User: A tryptophan stands out in the binding site of this target, the 4-oxalocrotonate tautomerase from Leeuwenhoekiella. How does a 78-residue minibinder fit around it?

Target sequence: MPHIVLKSFPLSEEERVAVTTALSQALQQSLGKSEASISIAIEEVSKEDWNETVYQPEILPNLEKLTKKPGYSY

Starting binder: SNYKYMIVVAVFVIRKGGEPEYAGAVVKFANTPKELEEALREAVQEAYDLAAEYMKKNGIDESELESIDLRVFVSSND

Predicted structure:
């Protein structure tokens, strides 16, 4: 069963719909899974908490292995 | 900066009974909610391609696979 955990800044309703639609469609197209078999969790994290709870522990370690880095840092 | 949204998708391959193995990450940028949807869809597809390449490179057969897990991060530059 595919499982996606999304962490993001607070999302507007339009942004939330866009994100949910994109993730569901990508899983269906890539893996041939029905929408009912896909698990998506969305965790909104404030901009104030982002560096300590998301960027440093989860993004930065993985970005050191990328060819392109984000345009921001802490 | 030249973008409103940054998308990072980190992908992990999990073998039956094993710990998550990092298989790579995809970074995309977008400026509108419509572009965010497109960029995220593409990033997820590319992440699954990275997982497939990782499995091929490491001789991991589909019968050994427990799951492919994605960690998706979206930040905005307001």

Reply: That tryptophan, target W50, meets F73 and S75 on the binder's third strand, which pairs through backbone hydrogen bonds with the target strand around V5 and K7. The binder's helix lies along the target helix from E14 to L31, and its second strand reaches target N62, K65 and L66. All structures and binding outcomes here come from computation, not measurement. Each mutant is compared with the template, the best design up to that point.

User: What does M6T+E37D+I68L do to the binder?

Reply: Predicted binding is reduced. In the template, binder E37 rests against target A18, T21 and A22, while M6 and I68 only graze the target. The mutant cannot be placed reliably, so no single replacement can be blamed.

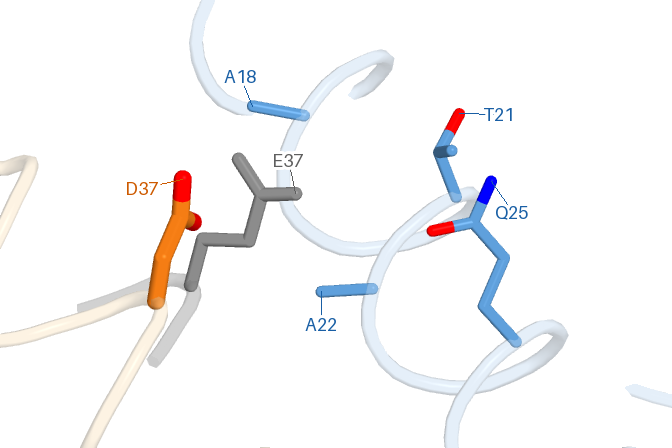
E37D near target A18, T21, A22 and Q25, with the old side chain gray, the new one orange and target residues blue. Throughout, dashed lines are the polar contacts of just the one model drawn; the text goes by what most predictions agree on, which may be fewer bonds.

User: And M6Y?

Reply: It is superior by the score and becomes the template. On the binder's first strand, methionine brushes target Y72, and tyrosine finds no consistent partner. Binder D78 also loses its salt bridge to target K47, so the contacts do not explain the gain.

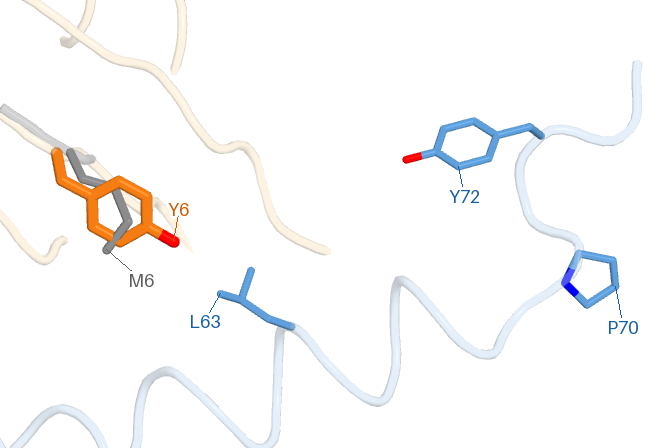
M6Y beside target L63, P70 and Y72.

User: What about P33V+V74I?

Reply: The predicted effect is positive, and both are kept. Binder I74 retains the backbone bonds to target K7 and F9 and adds contact with L6 and V19. In the binder's helix, V33 touches target E14, where proline also touched E15. Better filling of a hydrophobic space may be the reason, though neither replacement is tested alone.

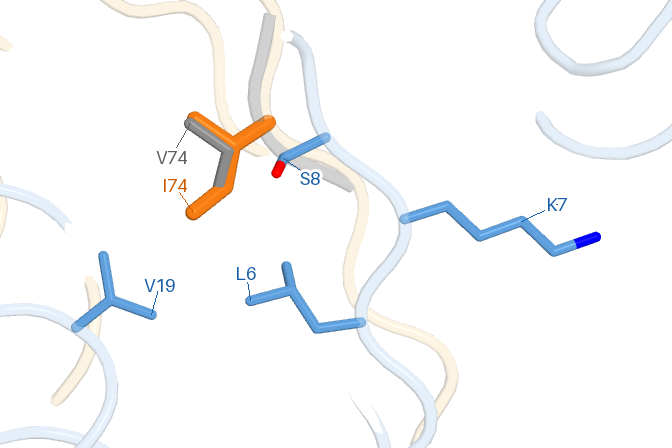
V74I among target L6, K7, S8 and V19.

User: How does V33S+L70M+I74Y fare?

Reply: It is far inferior by the score. No dependable complex is predicted. Template residues L70 and I74 both pair with the target strand and touch its hydrophobic side chains, I4 and L6. Tyrosine may be too bulky there, but the effects cannot be separated.

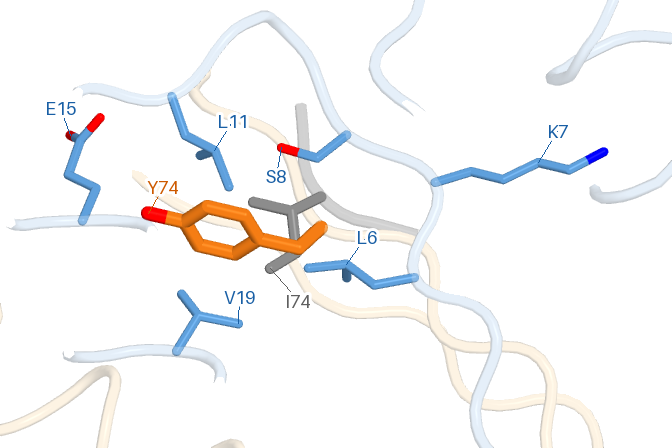
I74Y with target L6, K7, S8, L11, E15 and V19.

User: What happens with Y22F?

Reply: Predicted binding is greatly improved, making this the template. On the binder's second strand, the ring gives up a hydrogen bond to the backbone of target N62, stays against N62 and K65, and gains L66. This patch seems to reward nonpolar contact more than a hydroxyl, which is costly to strip of water.

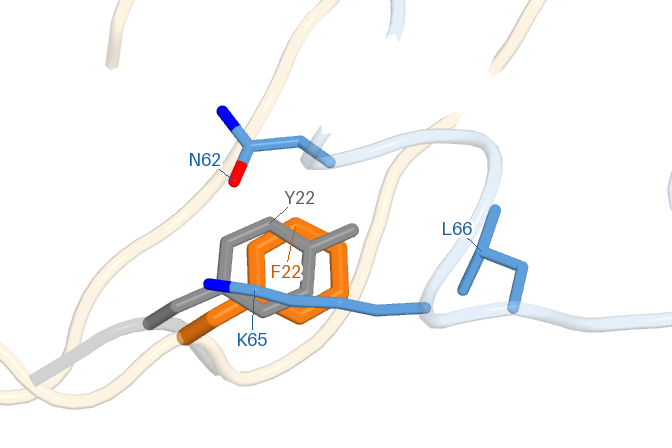
Y22F beside target N62, K65 and L66.

User: And E37Q+R41Q+Q45I, along the binder's helix?

Reply: The set is computed to be favorable and is carried forward. Q37 adds target T21 to its contacts with A18 and A22. Q41 trades arginine's hydrogen bond to target Q25 for close contact, still covering A22 and A26. I45 lies against target A26 and Q29, where glutamine only skimmed S30. Uncharged side chains may suit this alanine-rich face, but the credit belongs to the group.

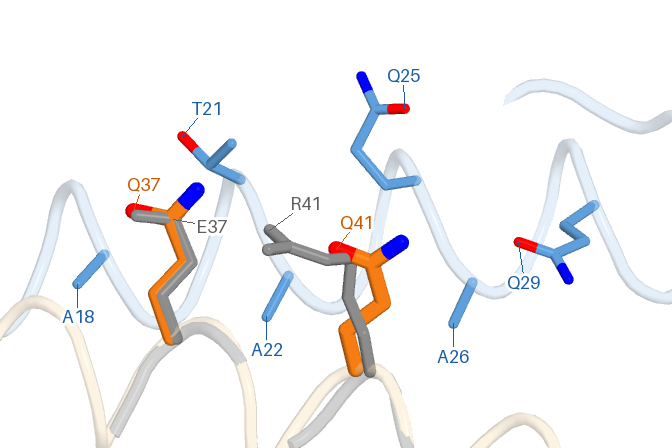
R41Q and E37Q facing target A18, T21, A22, Q25, A26 and Q29.

User: What does F29W do?

Reply: It is expected to hurt. Phenylalanine on the binder's second strand lightly touches target G71 and Y72, while tryptophan makes no lasting contact. Binder Y6, which meets target Y72 in the current template, loses that contact, perhaps disturbed by the larger ring.

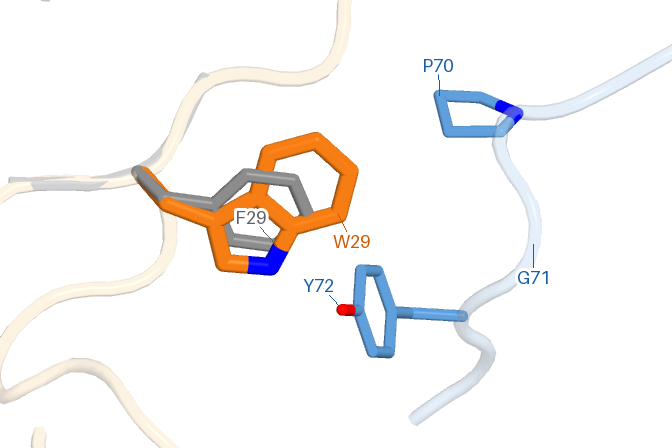
F29W near target P70, G71 and Y72.

User: How about D69Y+V72R?

Reply: The predicted effect is strongly negative. The binder has no trustworthy position on the target. In the template, D69 touches target H3, while V72 pairs with target V5 and K7 and rests on L6. A long, charged arginine plausibly fits badly in that hydrophobic spot, though D69Y may contribute.

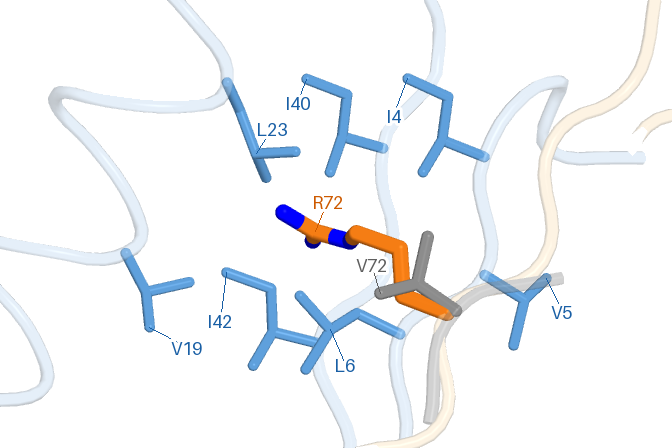
V72R, laid onto the template's pose, with target I4, V5, L6, V19, L23, I40 and I42.

User: And L70G?

Reply: Predicted binding is reduced. Glycine keeps the backbone bonds to target H3 and V5 but has no side chain to cover I4 as leucine does. Strand pairing apparently provides only part of this position's value.

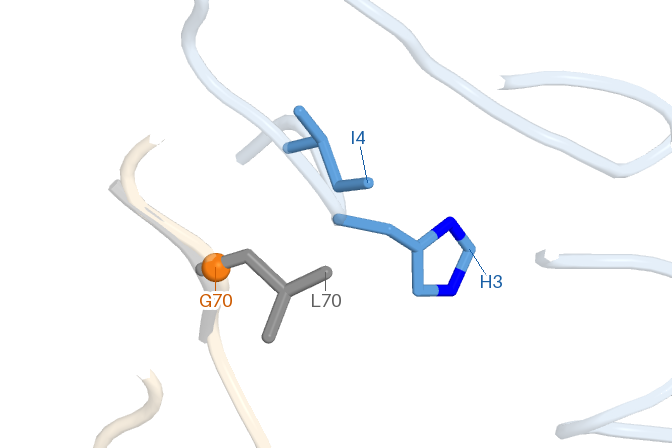
L70G beside target H3 and I4.

User: What comes of Q41N+I74Y?

Reply: It is computed to be highly unfavorable. The model cannot settle on a complex, leaving no new contacts to compare with those of binder Q41 on the target helix and I74 on the target strand. Both mutants carrying I74Y behave this way, which casts suspicion on tyrosine without isolating it.

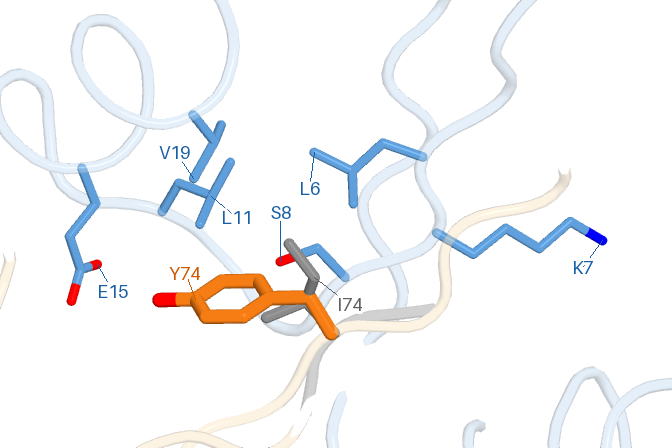
I74Y among target L6, K7, S8, L11, E15 and V19.

User: What about F73Y?

Reply: Predicted binding is essentially unchanged, so the template keeps phenylalanine. Either ring contacts target K7, W50, V54, E58 and I59. Tyrosine adds a hydrogen bond to E58, which may merely repay the cost of taking those polar groups out of water.

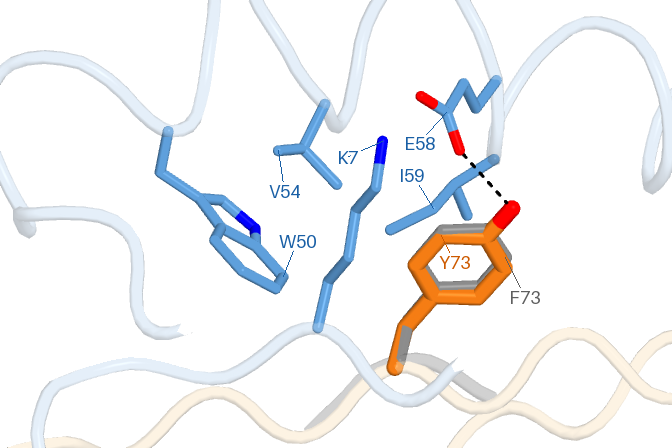
F73Y with target K7, W50, V54, E58 and I59.

User: And L70Q?

Reply: It is inferior by the score. Like glycine, glutamine preserves the backbone bonds to target H3 and V5 but loses I4. Together, these mutants suggest that the position needs a hydrophobic side chain.

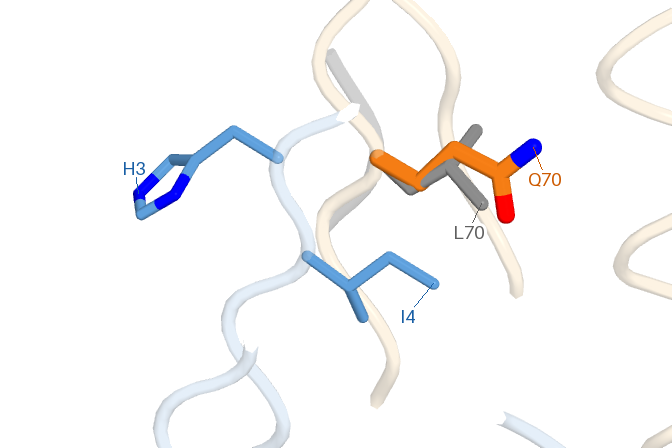
L70Q next to target H3 and I4.

User: How does V44L do?

Reply: It is expected to hurt considerably. Valine in the binder's helix touches target A26, and leucine also reaches L23 and L27. Yet binder V33, Q37 and Q41 lose target E15, T21 and Q25, respectively. The extra bulk may shift how the helices meet, outweighing the new contacts.

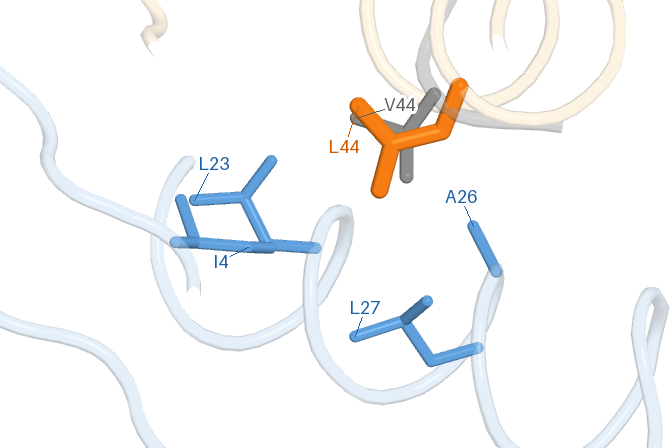
V44L facing target I4, L23, A26 and L27.

User: What does S75I change?

Reply: The predicted effect is negative. Both side chains touch target F9 and W50, but serine's hydrogen bond to target Y72 becomes a simple contact. Binder I74 also loses its backbone bond to target F9, suggesting that the bulkier neighbor loosens the strand pairing.

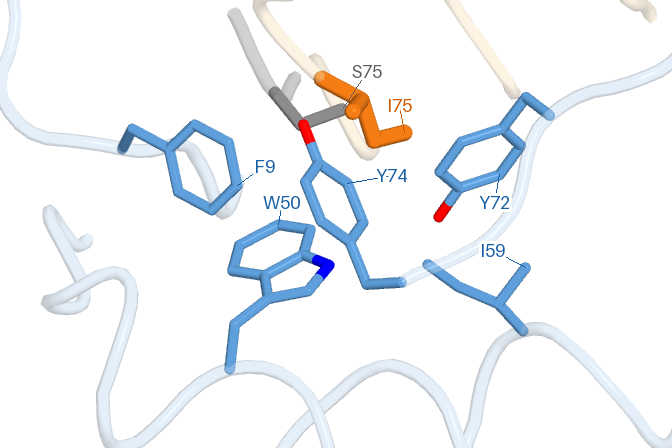
S75I among target F9, W50, I59, Y72 and Y74.

User: And V27H+S75I+S76W?

Reply: Predicted binding is sharply reduced. Binder H27 meets target T67 and K68, whereas valine meets P70. W76 spreads over target S8, F9 and L11, where serine only grazes F9. With I75, the hydrogen bonds to target Y72 and F9 disappear again, and binder F73 loses W50 too. The added surface apparently cannot offset these losses.

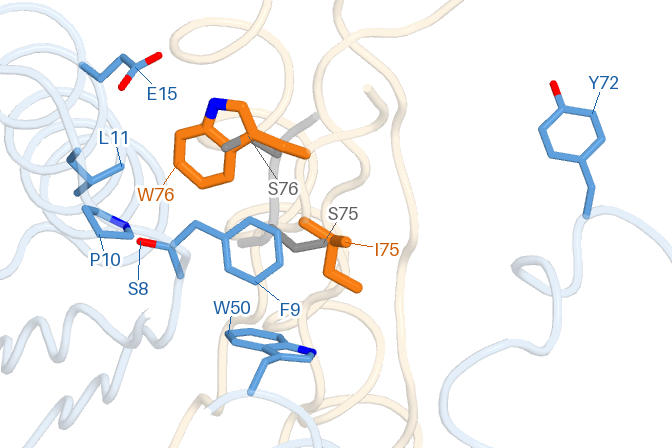
S75I and S76W with target S8, F9, P10, L11, E15, W50 and Y72.

User: What about R71W?

Reply: It is far inferior by the score. Either side chain touches target V5, but the binder shifts: its Y6 leaves target Y72 and takes over from Y5 in hydrogen bonding to target E15. The rigid ring may not fit where flexible arginine does.

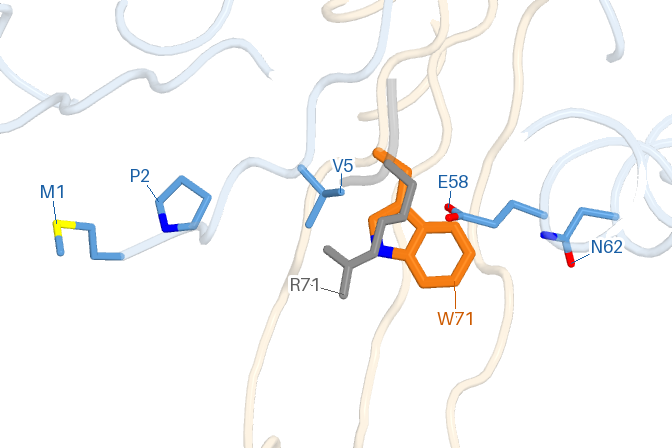
R71W near target M1, P2, V5, E58 and N62.

User: How does Q41I+D78L fare?

Reply: The pair is computed to be unfavorable. Binder I41 keeps target A22 and Q25 but loses A26, and position 78, in the binder's tail, stays marginal to target K47. The lost helix contact may matter, though the tail's lost charge could too.

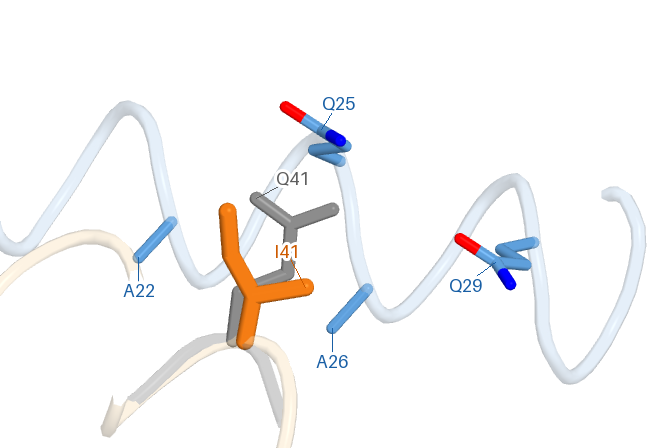
Q41I facing target A22, Q25, A26 and Q29.

User: And A10I?

Reply: It is expected to help, and it joins the template. On the binder's first strand, both alanine and isoleucine touch target N62, so no new partner explains the gain. Isoleucine may fill the space better or steady the strand, as side chains branched near the backbone often do.

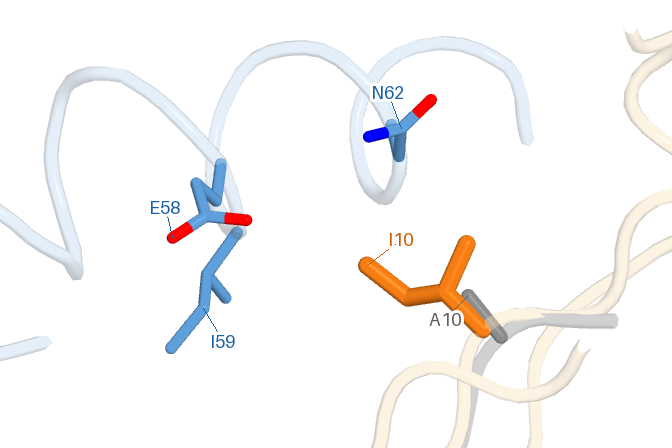
A10I beside target E58, I59 and N62.

User: What does Q41M+S67Y+I68Y do?

Reply: The predicted effect is about neutral, so the template stands. Binder M41 covers target A22, Q25 and A26 just as glutamine does. Y67 settles against target M1 and H3, where serine only brushes H3, while Y68 remains peripheral like isoleucine. Lost contacts with target V5 and L6 may cancel any gain.

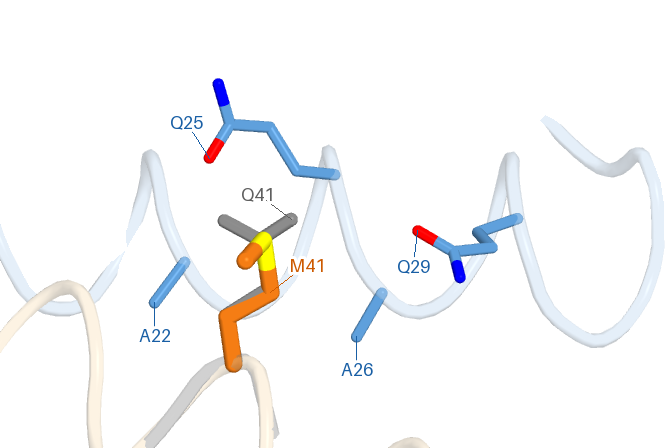
Q41M facing target A22, Q25, A26 and Q29.

User: Which design comes out best overall?

Reply: The one carrying M6Y+A10I+Y22F+P33V+E37Q+R41Q+Q45I+V74I. It is far superior to the start by the score, and its interface is predicted with confidence.

Its sequence: SNYKYYIVVIVFVIRKGGEPEFAGAVVKFANTVKELQEALQEAVIEAYDLAAEYMKKNGIDESELESIDLRVFISSND

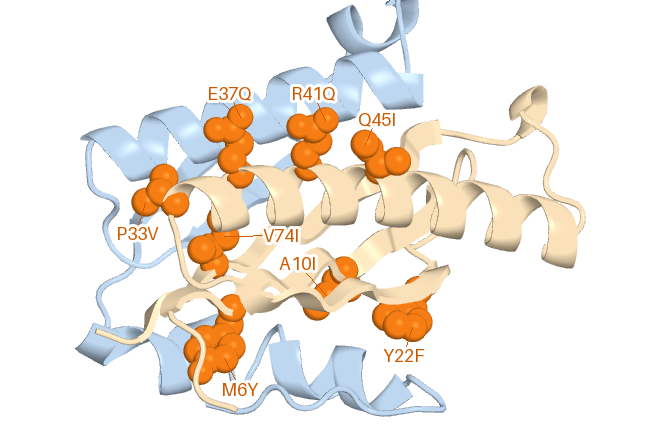
The whole final complex, with the target pale blue, the binder pale orange and side chains that differ from the start as orange spheres.

User: So what does this target want from a binder?

Reply: The predictions favor a paired strand with moderately sized hydrophobic side chains at binder positions 70, 72 and 74, covering target I4 and L6. Beside target W50, they favor phenylalanine or tyrosine at 73 and a small serine at 75. Around target N62, they prefer phenylalanine at 22 and isoleucine at 10, while tyrosine at 6 lies against target Y72.

Along the target helix, they favor compact valine at binder position 44 and, as a group, uncharged Q37, Q41 and I45, with a side chain at 41 that reaches target A26.

They argue against glycine or glutamine at binder position 70, leucine at 44, isoleucine at 75, and tryptophan at 29 or 71. Arginine at 72 and tyrosine at 74 are also suspect, though seen only in combinations. Extra contacts offer little predicted benefit when they disturb the strand pairing or the fit between the helices.